Scientist: The target is the T6SS amidase immunity protein Tai4 family protein from Pluralibacter gergoviae: MGAKIIHRYYIFMLMIVSLSAAAKVLPETSSFTQQQIFTHWVENRCIGKITADKALVSDANASAAAWLEVSSLPVEVFEKADAAIDKGLKEPLTGSTHYSYNVLKCTLIAQSRDIQHLYSQ

The starting binder is a nanobody: QVQLQESGGGLVQAGGSLRLSCAASGNIFGIKWMGWYRQAPGKEREFVAGIRGGRISYADSVKGRFTISRDNAKNTVYLQMNSLKPEDTAVYYCAALDFAGHLFYWGQGTQVTVSS

Folding the sequences together gives this model.
Amino acid sequence: MGAKIIHRYYIFMLMIVSLSAAAKVLPETSSFTQQQIFTHWVENRCIGKITADKALVSDANASAAAWLEVSSLPVEVFEKADAAIDKGLKEPLTGSTHYSYNVLKCTLIAQSRDIQHLYSQ
Amino acid sequence: QVQLQESGGGLVQAGGSLRLSCAASGNIFGIKWMGWYRQAPGKEREFVAGIRGGRISYADSVKGRFTISRDNAKNTVYLQMNSLKPEDTAVYYCAALDFAGHLFYWGQGTQVTVSS
Repeated sequence: MGAKIIHRYYIFMLMIVSLSAAAKVLPETSSFTQQQIFTHWVENRCIGKITADKALVSDANASAAAWLEVSSLPVEVFEKADAAIDKGLKEPLTGSTHYSYNVLKCTLIAQSRDIQHLYSQ
Repeated sequence: QVQLQESGGGLVQAGGSLRLSCAASGNIFGIKWMGWYRQAPGKEREFVAGIRGGRISYADSVKGRFTISRDNAKNTVYLQMNSLKPEDTAVYYCAALDFAGHLFYWGQGTQVTVSS
């Protein structure tokens, strides 16, 4: 009687613990490939350069720092990439438009040959 | 802000050695990387060596001759330069990166002159 009750309680307690552990979280930055980590750093760093909103600048730079923390690339590569972002931001987008498209431009810069070549070196 | 002070430069004959030091002071909490760059007259500044925790990087031109190290208690980075060549003649700059703000800090530089 007592032993069977203890086993049922133990099994029930294990199921309760398993259900309470089911929480949804975003992927960890460390779970990405090193090339993705570098690309996301470029994107976030670029966003921090194109806005006058101080809160967004701070958040974009903090987000880039989080990617840098899990990067295995030498830091001098990021120094070169930062300069390449500045150069890319000076290039006009082709076509006539009423929008600046600086957010799109950051995505294009991050995927560019010049930026991805810095990763491969 | 962060201040970087280099020392240890000077004149040395080819094949000789020098040891550079760079002390970081001020608001150094976010400084997770330190390194050395150099600039010869009429040339662009170029990377020499960098250190982040236990991870070290060298420019190809100095591998095997230069050694970077860091004393975390003193917030000081060192560059031991052996087998010096006239091509190593440059102003050597200490650099540090504040990860949180993505700010590169630069020292004033120290002259290294290698005579043949």

Colleague: Every structure and binding outcome here comes from computational prediction, not measurement.

Scientist: What happens with the nanobody substitutions W33Y in CDR1 and H102K in CDR3?

Colleague: Predicted affinity falls sharply. In the parent, W33 rests on target V75, while H102 sits against target W41 and R45 and hydrogen-bonds to the backbone of N61 and A65. Lysine may be repelled by R45, but the mutant has no reliable bound structure to confirm that.

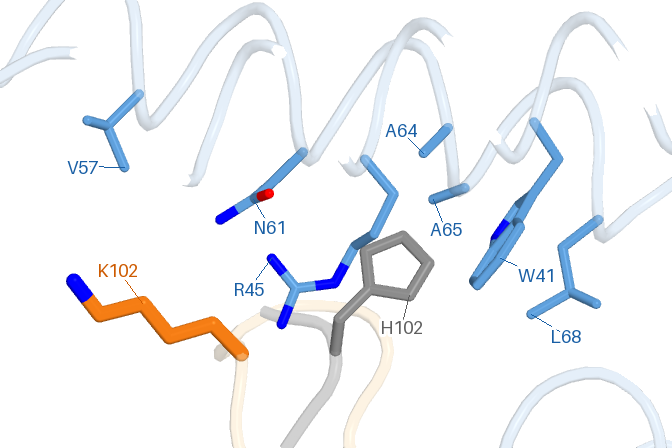
H102K overlaid on the parent's pose, with the old side chain gray, the new one orange and target residues including W41, R45 and N61 blue. These views use one predicted model apiece and draw its polar contacts as dashes; the description keeps to bonds found in a majority of the models.

Scientist: And R55P in CDR2 with H102N?

Colleague: Predicted affinity is about unchanged, so the parent stays. Proline gives up R55's contacts with target S71 and S72, and binder R52 loses its salt bridge to target E69. Perhaps in compensation, N102 hydrogen-bonds to target W41 while keeping the bond to N61's backbone, and binder Y37 reaches target E79.

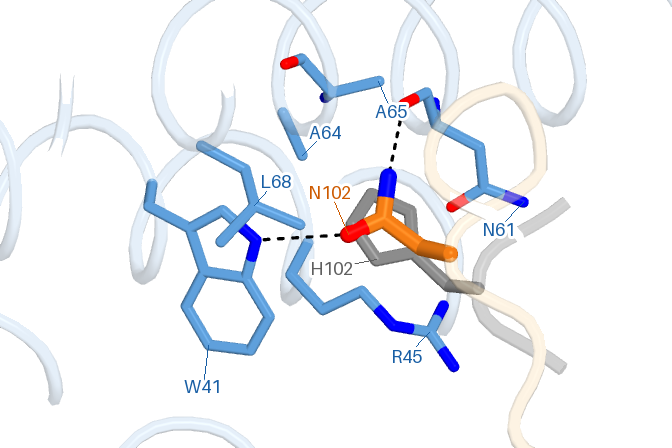
H102N among target W41, R45, N61 and A65.

Scientist: What about R52D and R55N, both in CDR2?

Colleague: That is a far poorer predicted binder, with no dependable placement. The parent's arginines hydrogen-bond to the target backbone, R52 at L68 and E69, R55 at S71. Aspartate cannot donate such bonds and would bring negative charge toward E69, a plausible cause.

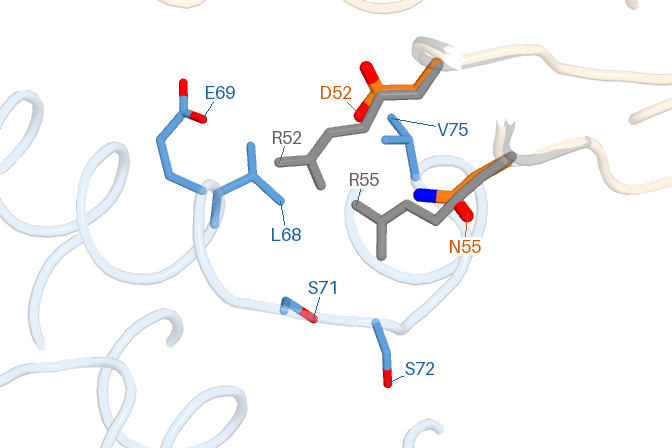
R52D and R55N overlaid on the parent's pose near target L68, E69, S71 and S72.

Scientist: How does S57R in CDR2 fare with H102I?

Colleague: It underperforms badly in silico. The parent's S57 hydrogen-bonds to target E76. Arginine might suit that charge but is much longer, and isoleucine cannot make histidine's side-chain hydrogen bonds. With the mutant's position uncertain, either could be responsible.

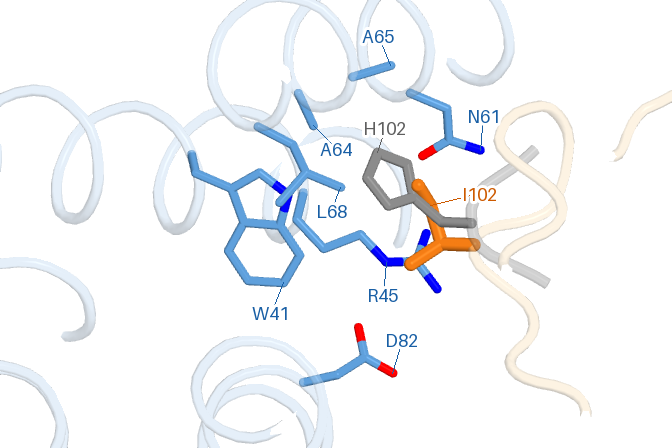
H102I beside target W41, R45, N61 and A65.

Scientist: Suppose CDR3 takes F99L and F104Q.

Colleague: The mutant is expected to be a much weaker binder. F99 ordinarily lies against target L68 and E69, and F104 against target E79. No convincing complex emerges without them, suggesting that at least one of these broad rings helps seat the loop.

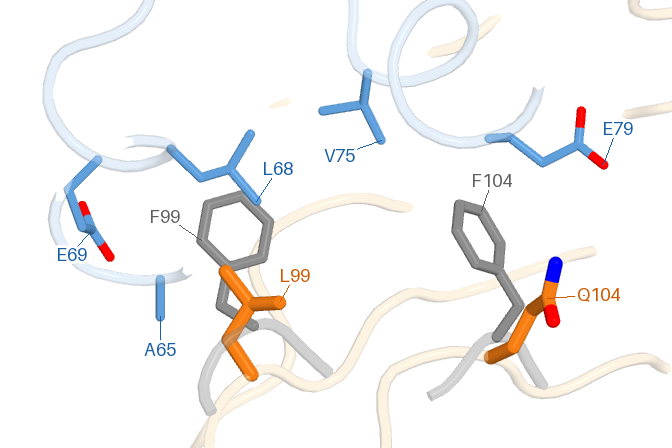
F99L and F104Q overlaid on the parent's pose by target L68, E69 and E79.

Scientist: And W33M with F99S?

Colleague: That pair is computed to be strongly unfavorable. It removes the rings covering target V75 and L68, leaving a flexible methionine and a small polar serine. Lost nonpolar packing is a reasonable guess, though the new contacts cannot be assigned.

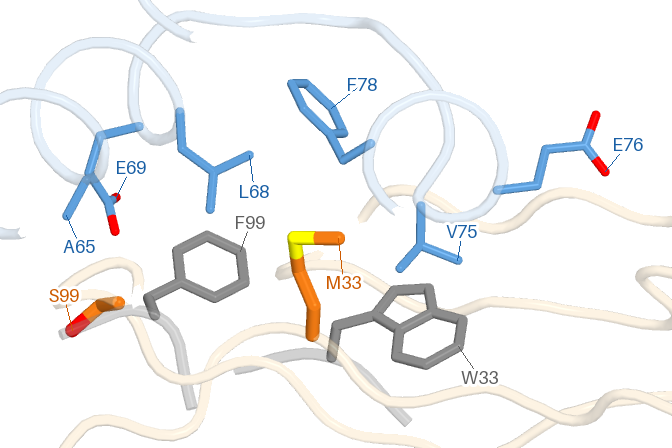
W33M and F99S near target L68, E69 and V75.

Scientist: What do R52K and S57Y do in CDR2?

Colleague: Predicted affinity falls. K52 hydrogen-bonds to the backbone of target L68 and S71 but lacks arginine's salt bridge to E69. Y57 trades serine's bond to target E76 for contact with S72, and binder R55 loses its bond to target S71. The polar losses may outweigh the gains.

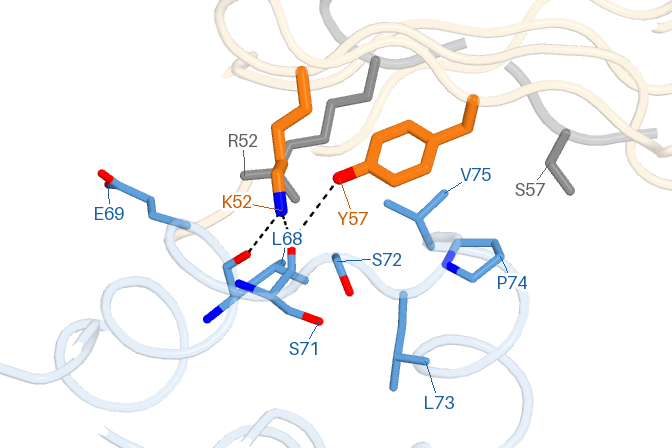
R52K and S57Y alongside target L68, E69, S71 and S72.

Scientist: And R52K paired with H102F?

Colleague: This mutant outperforms the parent in silico and replaces it. F102 gives up histidine's backbone bonds but keeps target W41 and R45 and adds L68, F78, E79 and D82. A nonpolar ring seems to suit this pocket among helices, where even charged residues offer carbon surfaces. K52 bonds to the backbone of target L68, E69 and S71, while binder R55 loses its S71 bond. Binder Y37, F99 and G101 gain contacts with target E79, A65 and R45, respectively. Neither substitution can take sole credit.

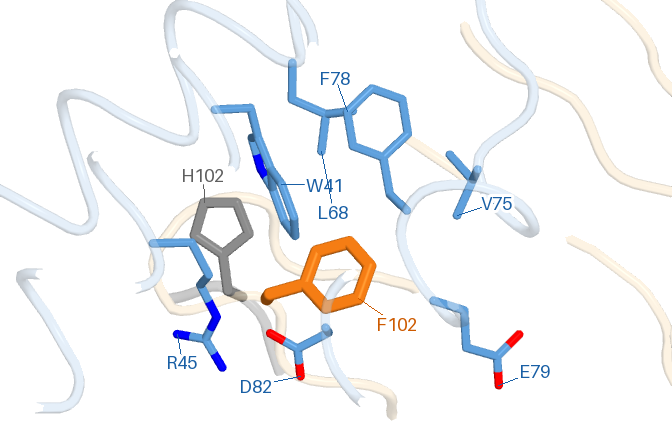
H102F surrounded by target W41, R45, L68, F78, E79 and D82.

Scientist: From that parent, what about S57Y with G101L in CDR3?

Colleague: Predicted affinity rises, and both are carried forward. Y57 leaves target E76 to lie along the S72, L73 and P74 loop, hydrogen-bonding to S72's backbone. L101 only grazes target R45, losing glycine's backbone bond, and binder Y37 and K52 lose their bonds to target E79 and E69. Tyrosine covers more of the loop than in its earlier pairing, so its value may depend on the surrounding sequence.

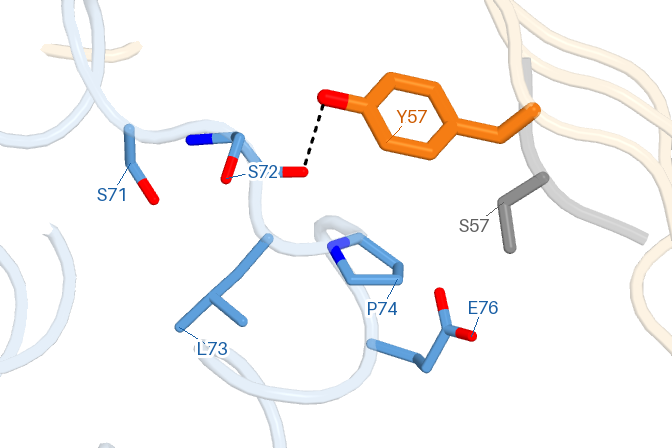
S57Y beside target S72, L73, P74 and E76.

Scientist: How about K32Y in CDR1 with F99Y?

Colleague: It is a much poorer predicted binder. K32's salt bridge to target E69 gives way to a glancing contact, while Y99 keeps phenylalanine's contacts with target A65, L68 and E69. The lost charge is the visible suspect, though the added hydroxyl at 99 may also cost something.

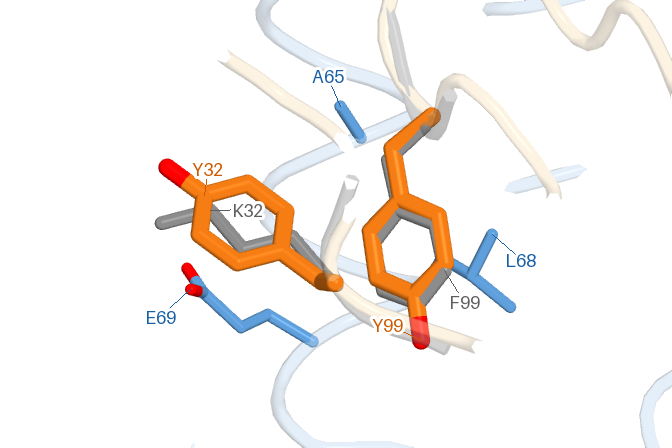
K32Y and F99Y by target A65, L68 and E69.

Scientist: What follows from R55L and F102S?

Colleague: Predicted affinity falls steeply. Leucine preserves the contact with target S72, but serine merely brushes target R45 and abandons the rest of F102's pocket. That vacancy probably dominates, even though binder K52 regains its bond to target E69's backbone.

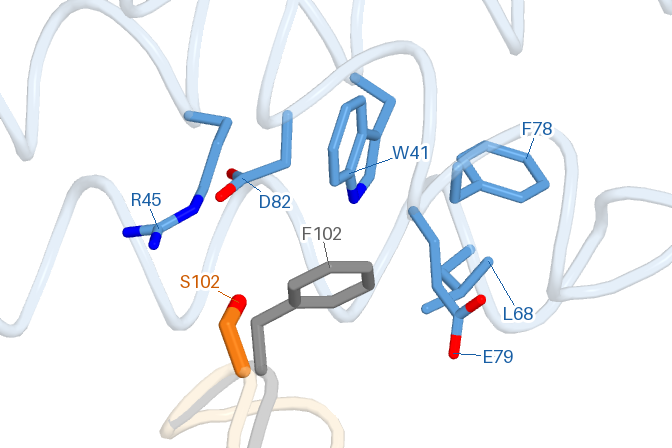
F102S amid target W41, R45, L68 and F78.

Scientist: And F99L with F102H?

Colleague: The combination is computed to be highly unfavorable, and its binding position is unresolved. The parent's phenylalanines both touch target L68, so shrinking one and making the other polar may break up a shared nonpolar patch. Histidine was compatible with a defined pose in the starting design, where F99 was present.

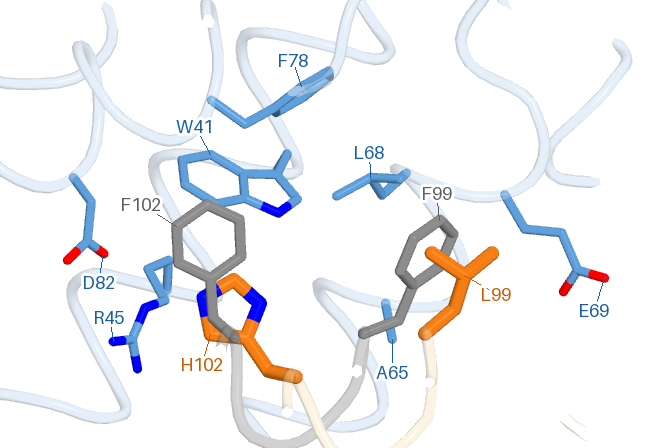
F99L and F102H near target W41, A65, L68 and F78.

Scientist: What of L101D and F104Y in CDR3?

Colleague: The mutant underperforms in silico. D101, like leucine, hardly reaches target R45, so no salt bridge results. Y104 gains a hydrogen bond to target E79 but loses V75. Binder K32 also loses its salt bridge to target E69, and F102 its contact with target R45. The new bond apparently cannot cover those losses.

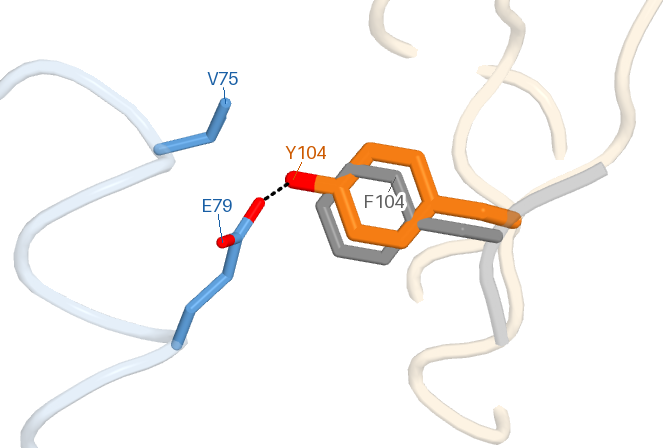
F104Y next to target V75 and E79.

Scientist: What about A100V and L103R in the same loop?

Colleague: This is expected to be a stronger binder, and it becomes the parent. Where alanine only skimmed target N61 and A65, the branched V100 settles against N61 and A62. Position 103 makes no lasting target contact before or after. Valine's packing is the visible gain, but an indirect contribution from arginine remains possible.

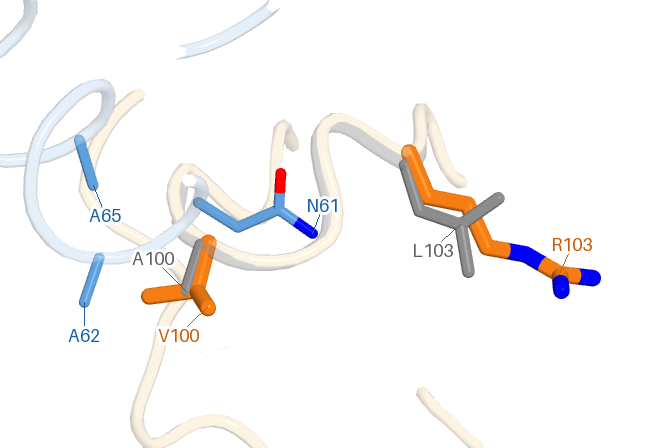
A100V and L103R with target N61, A62 and A65.

Scientist: How do L97H, also in CDR3, and F102Y compare with that parent?

Colleague: They underperform by a wide margin in silico. H97 loosens leucine's contact with target V75. Y102 keeps target W41 and R45 and reaches N61, but loses L68, F78, E79 and D82, as though the hydroxyl displaces the ring. Binder F99 and V100 lose contacts too, although K32 and K52 gain some.

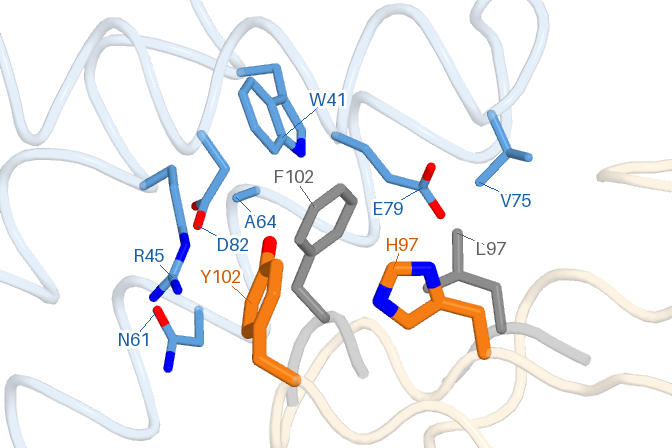
L97H and F102Y among target W41, R45, N61 and V75.

Scientist: And F99P with F102W?

Colleague: Predicted affinity falls a long way. P99 loses target E69, W102 keeps most of the pocket but loses target L68, and binder V100 slips off target N61. Those changes look modest for such a drop. Proline's backbone constraint or tryptophan's bulk may strain the loop.

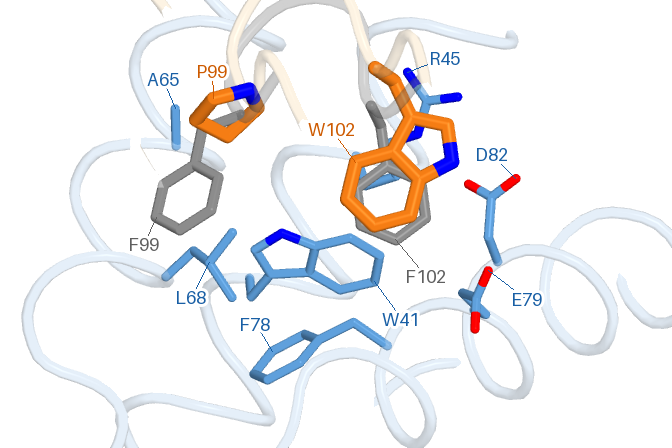
F99P and F102W near target W41, A65, L68 and F78.

Scientist: What does F99Y do alongside L101M?

Colleague: The result is a poorer predicted binder. Y99 touches the same target residues as phenylalanine, and M101 remains at the fringe of target R45. Binder Y57 loses target L73, while binder K52 gains contact with target E69. The contacts do not clearly explain the decline.

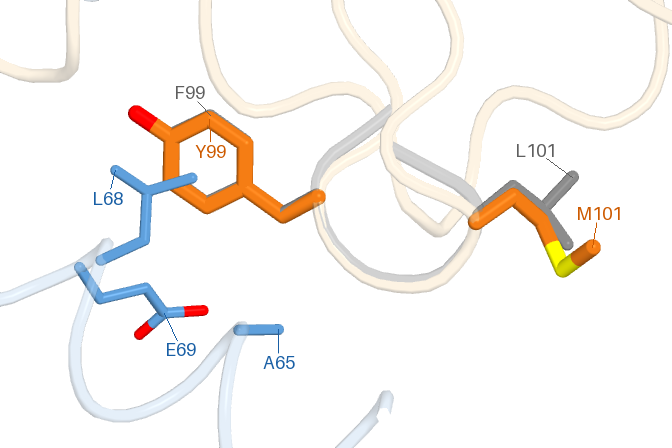
F99Y and L101M with target A65, L68 and E69.

Scientist: Suppose the substitutions are K32E and L97V.

Colleague: A far weaker binder is expected. K32 only just reaches target E69 in this parent, but glutamate puts a like charge close to it. The shorter V97 no longer holds target V75, and binder Y57 loses much of its grip on the target loop. Repulsion and lost packing could both contribute.

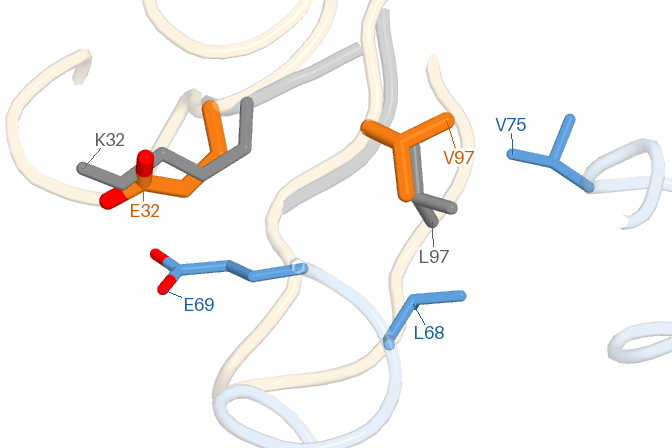
K32E and L97V beside target L68, E69 and V75.

Scientist: And L97R with F104M?

Colleague: That is computed to be very unfavorable. R97 forms a salt bridge with target E79, but M104 scarcely meets that residue, and neither retains the parent's contact with target V75. A new charge pair seems a poor exchange for that nonpolar packing.

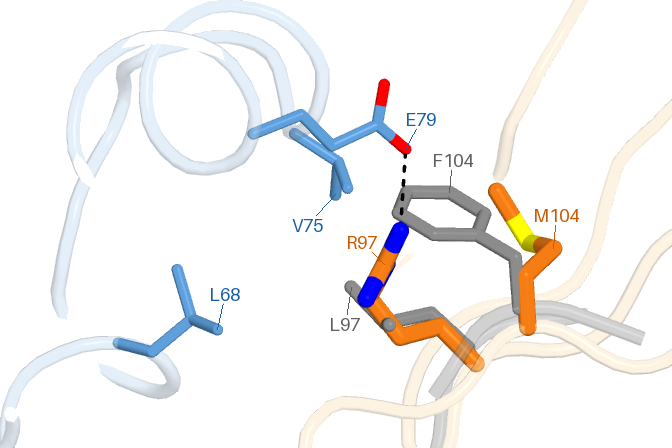
L97R and F104M by target V75 and E79.

Scientist: Which design is best overall?

Colleague: The one carrying R52K, S57Y, A100V, G101L, H102F and L103R. It is a far better predicted binder than the start, with a confidently modelled interface: QVQLQESGGGLVQAGGSLRLSCAASGNIFGIKWMGWYRQAPGKEREFVAGIKGGRIYYADSVKGRFTISRDNAKNTVYLQMNSLKPEDTAVYYCAALDFVLFRFYWGQGTQVTVSS

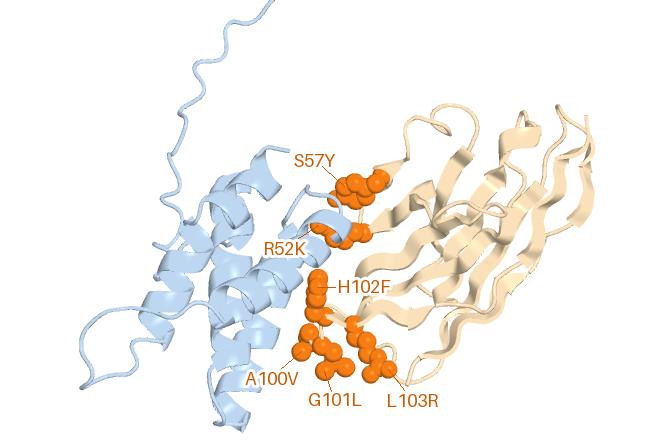
The whole final complex, with the target pale blue, the binder pale orange and side chains that differ from the start as orange spheres.

Scientist: So what does this target want from a binder?

Colleague: The predictions favor nonpolar side chains against its helices: binder F102 in the pocket around target W41, R45, L68 and F78, binder F99 over target A65, L68 and E69, and binder V100 against target N61 and A62. Binder W33, L97 and F104 cover target V75. In CDR2, they favor a positive hydrogen-bond donor at 52 for the backbone of target L68 and S71 and, with the revised CDR3, tyrosine at 57 along target S72 to P74. Binder R55 also touches target S72 but seems more replaceable.

They disfavor acidic residues near target E69, uncovering V75, and replacing either binder F99 or F102, even with another aromatic residue. Because the substitutions all come in pairs, these preferences for individual positions remain inferences.